The target was YgaV, a putative helix-turn-helix transcriptional regulator from Pseudomonadota. Its binding site spanned a helical surface and the neighboring strands and loops. None of the nanobodies described here was made or assayed, so every structure and binding effect is a prediction.

Target sequence: MTPEDQDELDVRIASMAKALGHPARLKILRLLARTPGCIGGDIVEAVGLAQSTVSEHLRILKAAGVIEGQIVPPRVCYSLAAGALTPLAVLTRDLEIAGRESGGCVTPISDQG

Starting nanobody sequence: EVQLVESGGGLVQPGGSLRLSCAASGRIVSINTMAWYRQAPGKGRELVAGISRSGSANYADSVKGRFTISRDNAKNTLYLQMNSLRPEDTAVYYCAAEVVVLGDDGDYYLFDPFYWGQGTLVTVSS

Structure prediction before any mutation:
Amino acid sequence: MTPEDQDELDVRIASMAKALGHPARLKILRLLARTPGCIGGDIVEAVGLAQSTVSEHLRILKAAGVIEGQIVPPRVCYSLAAGALTPLAVLTRDLEIAGRESGGCVTPISDQG
Amino acid sequence: EVQLVESGGGLVQPGGSLRLSCAASGRIVSINTMAWYRQAPGKGRELVAGISRSGSANYADSVKGRFTISRDNAKNTLYLQMNSLRPEDTAVYYCAAEVVVLGDDGDYYLFDPFYWGQGTLVTVSS
């Protein structure tokens, strides 16, 4: 992986993380995860927010590539974008592992043993 | 400065075929939905076909079985294969795309409504 490839990946991961950084958007994502197929109308009721607010949440998730819309005129239905969150999942896993291994930056307790 | 440029229109006899192309250029992160619309003289613009980034396609009833939408995401290019053309298919055909761009703050933004091309004329006549 080149440094340029890493920079592009970090921009993509940051966009995904920002998109997940709202409780209403997490509710939307959980609804999509438990519902087979493509969903149109149920999202507004599930979140309990105004339709215009839900539409903006969906726009944010689409821009980050976390969800995908399909045109079914005059409406759009939504589904999770397959594999979209993998780079974020890998990063968070790697950071969790590194955090356990770097716990020795203070005087190591392992001196006793 | 995103641009969509259609090509492939022309004059064709009933029953004939044309293939339309639309190339997207500019500073583009990715393109979500792409679509073909058409507008006949004196009519409103109508959806012909749409295709998601993952390749899920949908069609207007009037063109099902005759038209095929496809896209090449590596080239940011949209296609419409039009077979068994009829005089009522005569229209200006427009490419439309939901474009994702990188903002100054380092985040991705989706323009809504679509970016639109200039159109390409298809005439089906004896």

Residues are numbered sequentially along each chain, not by an antibody scheme. The nanobody's CDR3 lay against the target's helices, from V11 to K18 and from R59 to A63. CDR2 met the strand bearing target E68 and I71, with CDR1 and framework residue L47 alongside. Each design was compared with the parent sequence, the best one up to that point.

Design 1 made two CDR3 mutations, G106D and Y108F. G106 had grazed target V11, while Y108 had rested against V11, R12, S15 and A63. Predicted binding was much weaker. No reliable pose emerged, but removing the tyrosine hydroxyl or replacing a flexible glycine may have unsettled the loop.

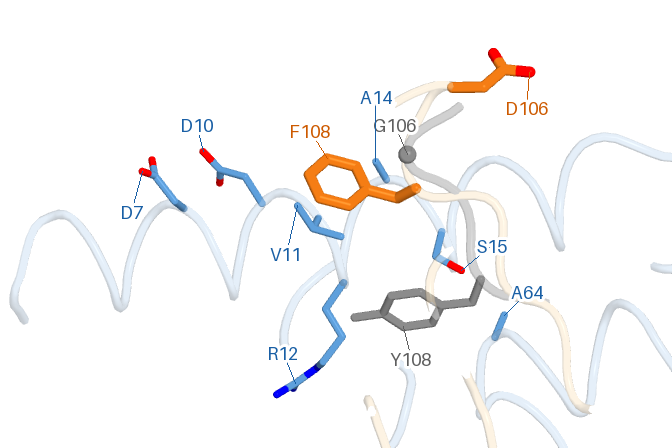
Y108F and G106D are overlaid on the parent pose near target V11, R12 and S15, with old side chains gray, new ones orange and target residues blue. These views use one predicted model apiece and draw its polar contacts as dashes; some don't hold up in repeat predictions, and the text doesn't count them.

Design 2 combined S52L in CDR2, where serine had lightly touched target E68 and G69, with Y108D on the helical side. It ranked far lower and could not be placed with confidence. Aspartate lacks the broad ring that lay against the helices, and leucine may have crowded the strand.

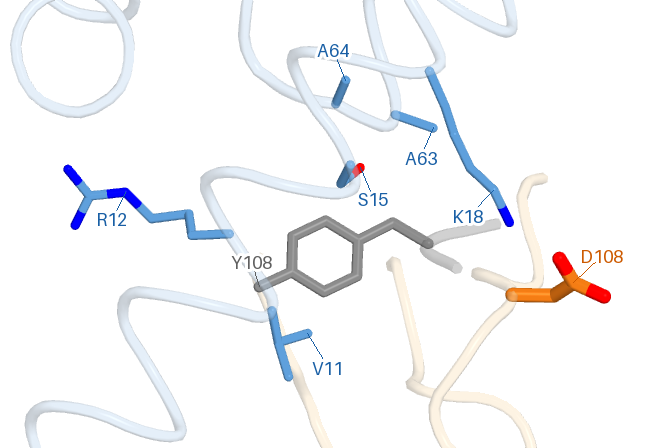
Y108D is overlaid on the parent pose beside target V11, R12, S15 and A63.

In design 3, N58Y changed a CDR2 residue hydrogen-bonded to the backbone of target I71, and D112Y changed a CDR3 residue just reaching target R59. Predicted affinity fell sharply, and the pose was uncertain. A bulky tyrosine probably could not reproduce asparagine's close approach to the backbone, although either mutation could have been responsible.

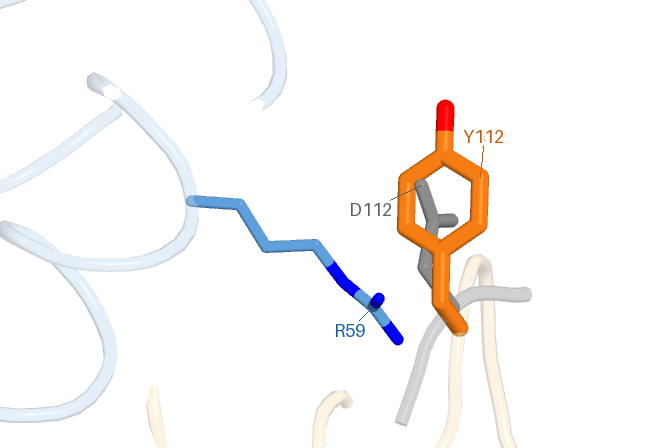
D112Y is shown on the parent pose next to target R59.

Design 4 carried Y108E and F114H, altering CDR3 rings that had lain on the target's helices and on its I71, respectively. The modelled interface deteriorated severely, leaving no dependable pose. Both replacements were more polar, which likely made them costlier to bury.

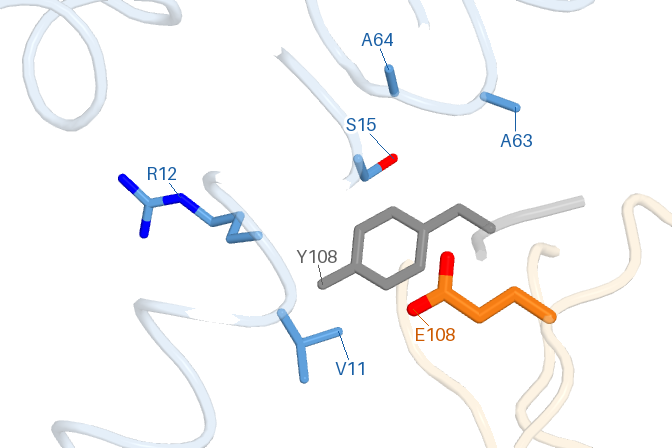
Y108E is superimposed on the parent pose among target V11, R12, S15 and A63.

Design 5 paired T33R, at a CDR1 contact with target I71, with Y108D at the helices. It was predicted to bind far more weakly. Its placement was unresolved, but both mutations put charge where neutral side chains had packed.

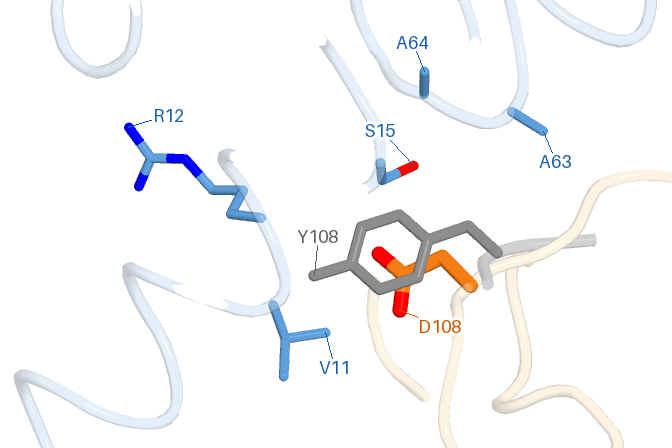
Y108D appears on the parent pose with target V11, S15, A63 and A64.

Design 6 introduced R53N and S54K in CDR2. R53 had skimmed target G65 and E68, whereas S54 had hydrogen-bonded to E68 through both backbone and side chain. The design ranked much lower and gave no trustworthy pose. Lysine might seem a natural partner for glutamate, but it may have been too long to preserve serine's close hydrogen bonding.

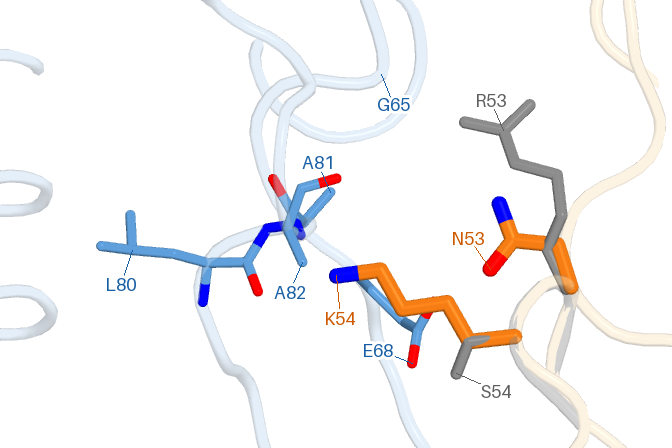
S54K and R53N are laid onto the parent pose near target G65 and E68.

Design 7 brought together S56R in CDR2 and D107L in CDR3. S56 had brushed target Q70, and D107 had leaned on target K18. Predicted affinity rose sharply, and this became the parent sequence. R56 now packed against Q70, and L107 against target A14. Nearby, binder Y108 gained a backbone hydrogen bond to target S15 while losing its packing on A63, and binder Y109 formed a hydrogen bond to K18. Arginine's reach and leucine's fit to a small nonpolar patch plausibly helped, though their contributions could not be separated.

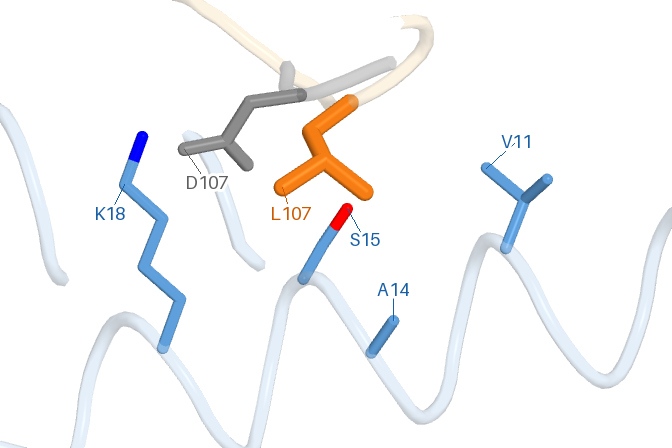
D107L is shown with target V11, A14, S15 and K18.

Design 8 used R56S to restore serine opposite target Q70, and E98D to shorten the CDR3 residue salt-bridged to target K62. Predicted binding was far weaker, with no reliable pose. Aspartate keeps the charge but is one carbon shorter, so it may have fallen short of the lysine. Losing the arginine could also account for the result.

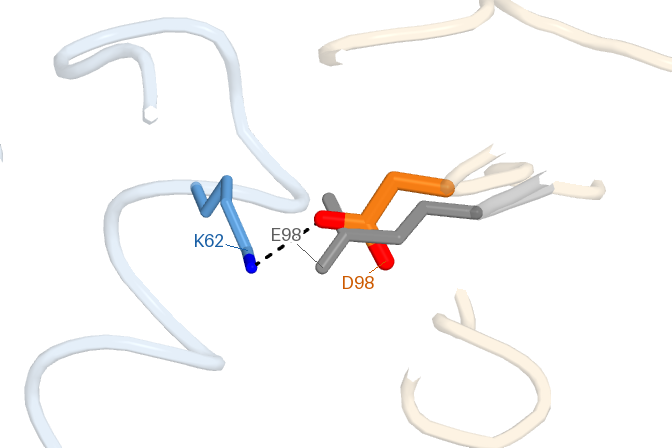
E98D is shown opposite target K62.

In design 9, S54H replaced the serine bonded to target E68, and Y108W enlarged the ring on target V11, R12 and S15. The modelled interface deteriorated greatly. The geometry was uncertain, but either larger side chain could have overfilled its space.

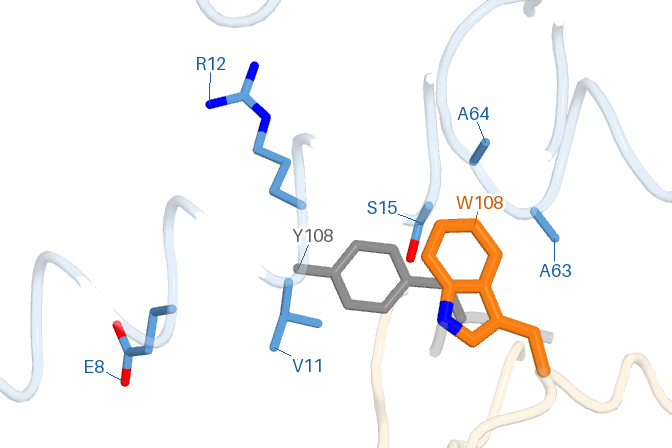
Y108W is overlaid on the parent pose near target E8, V11, R12 and S15.

Design 10 tested S52Y and Y109Q. In the parent sequence, S52 had packed against and hydrogen-bonded to target E68, and Y109 had bonded to target K18. This design ranked far lower and lacked a credible pose. Tyrosine may have been too large to sit beside the strand, while glutamine may have supported CDR3 less well than a ring.

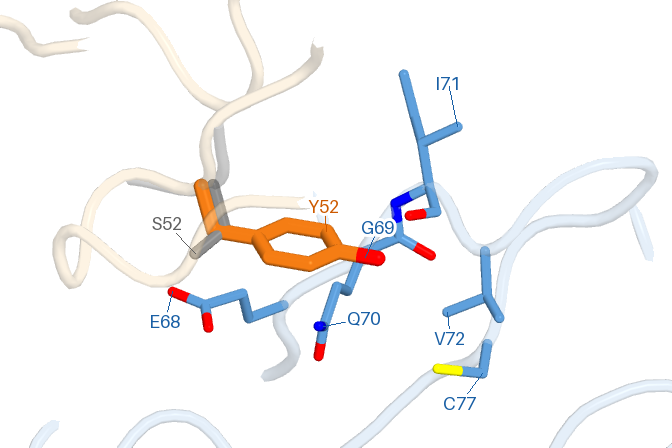
S52Y is placed on the parent pose alongside target E68, G69, Q70 and I71.

Design 11 joined R56S with Y109D, changing the residues that had contacted target Q70 and K18. Predicted affinity fell steeply, and no pose was convincing. Any attraction between aspartate and K18 apparently failed to offset the removal of two large side chains.

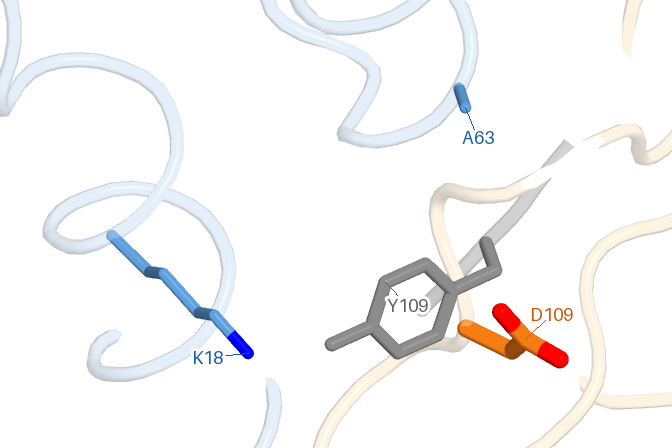
Y109D is shown with target K18 and A63.

Design 12 made S52V, at the hydrogen bond to target E68, and F111D, at a CDR3 position with no lasting target contact. It was predicted to bind more tightly, and both mutations were carried forward. V52 packed against target E68 and Q70, while binder R56 gained a salt bridge to E68 and hydrogen bonds to Q70 and S79. Compact valine may have fitted where leucine and tyrosine could not, helping to position the arginine. D111 made no steady contact either, so its role was unexplained.

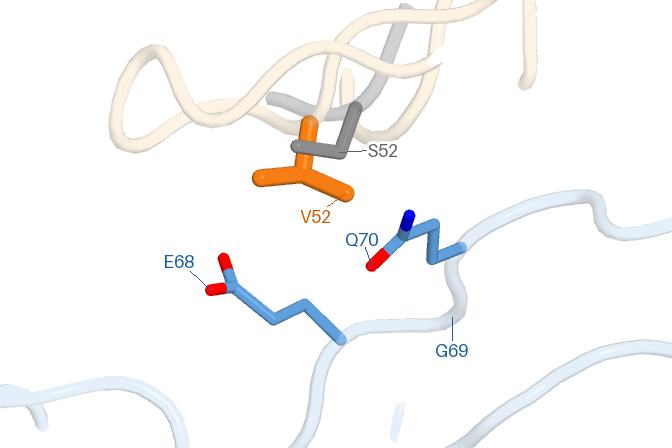
S52V is shown beside target E68, G69 and Q70.

Design 13 contained N32Y and D112F. N32 in CDR1 had hydrogen-bonded to the backbone of target K62, and D112 had rested on target R59. Predicted binding became much weaker, and the pose was unresolved. The rings may have cost a short polar link and a favorable charge near the arginine.

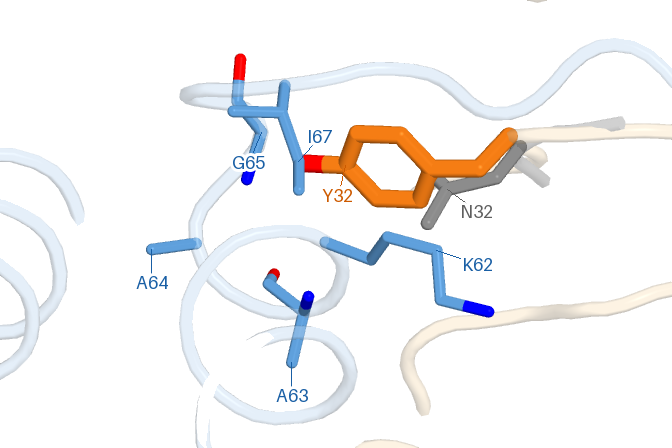
N32Y is superimposed on the parent pose near target K62, A63 and G65.

Design 14 combined E98D, at the salt bridge to target K62, with Y109D, whose tyrosine by then only grazed target A63. It ranked far lower, without a dependable pose. Because R56 was retained here, the result added to the suspicion that position 98 needed glutamate's length, though Y109D could also have been responsible.

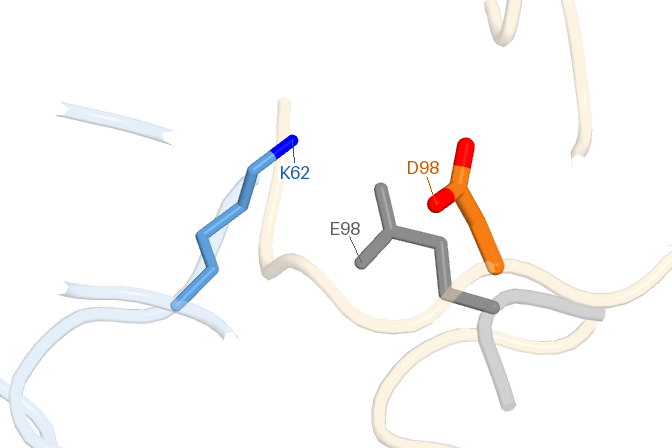
E98D is laid onto the parent pose facing target K62.

Design 15 introduced L102I and P113E in CDR3. L102 had made glancing contact with target V11, and P113 had no persistent target partner. The modelled interface improved, making this the parent sequence. Neither new residue engaged the target more than before, but binder L107 gained packing on target K18, and Y108 regained it on A63. The benefit may therefore have been indirect, through a change in loop shape.

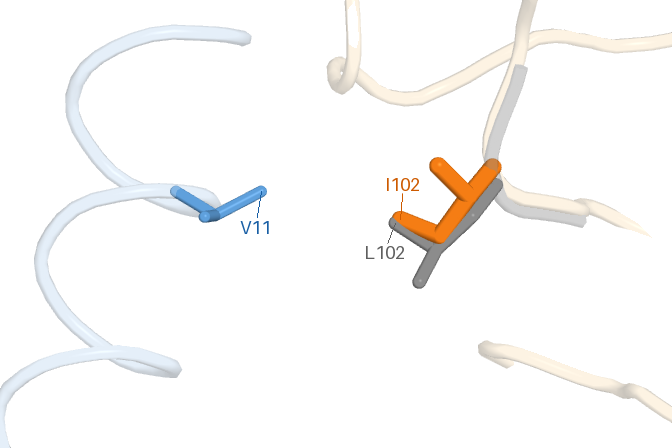
L102I is shown next to target V11.

Design 16 paired E98D, opposite target K62, with Y108D, where tyrosine had covered target V11, R12, S15 and A63. It was predicted to bind much more weakly and could not be placed reliably. A strained salt bridge and lost aromatic packing were both plausible causes.

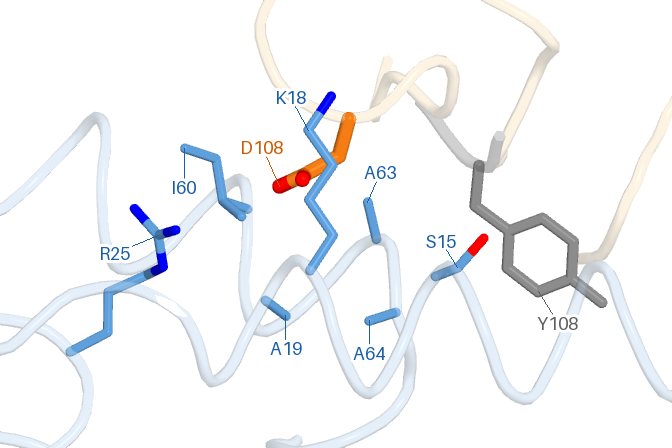
Y108D is overlaid on the parent pose near target S15, K18, A63 and A64.

The best overall was design 15, which ranked far higher than the start and carried S52V, S56R, L102I, D107L, F111D and P113E.

Final sequence: EVQLVESGGGLVQPGGSLRLSCAASGRIVSINTMAWYRQAPGKGRELVAGIVRSGRANYADSVKGRFTISRDNAKNTLYLQMNSLRPEDTAVYYCAAEVVVIGDDGLYYLDDEFYWGQGTLVTVSS

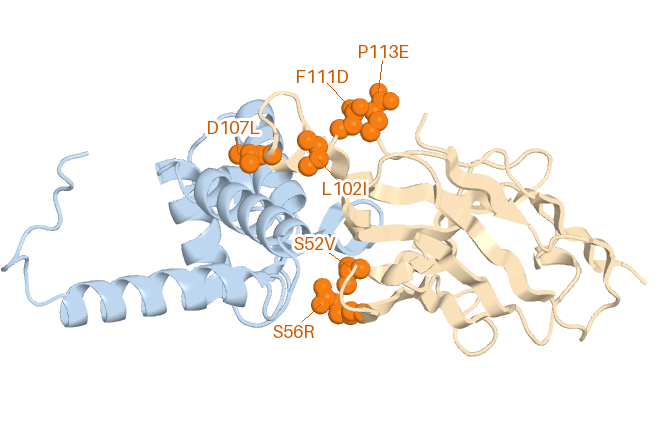
The whole final complex is shown with the target pale blue, the binder pale orange and side chains that differ from the start as orange spheres.

Against the target's helices, the predictions favored large, uncharged CDR3 side chains: L107 on A14 and K18, Y108 across V11, R12, S15 and A63, and L110 on R59, K62 and A63. Binder acids complemented the basic residues there, with E98 and D105 forming salt bridges to K62 and K18, and D112 lying against R59.

Along the target's strand, they favored compact V52 and S54 beside E68, and a long, positive R56 reaching E68, Q70 and S79. Binder T33, L47 and F114 surrounded target I71, while the short amides N32 and N58 bonded to the target's backbone.

The predictions disfavored designs with bulky residues at binder positions 32, 52, 54 or 58, a shorter acid at 98, or any of the tested replacements for Y108. Since every mutation came with a partner, these preferences are best read as a pattern of predicted fit rather than as isolated effects.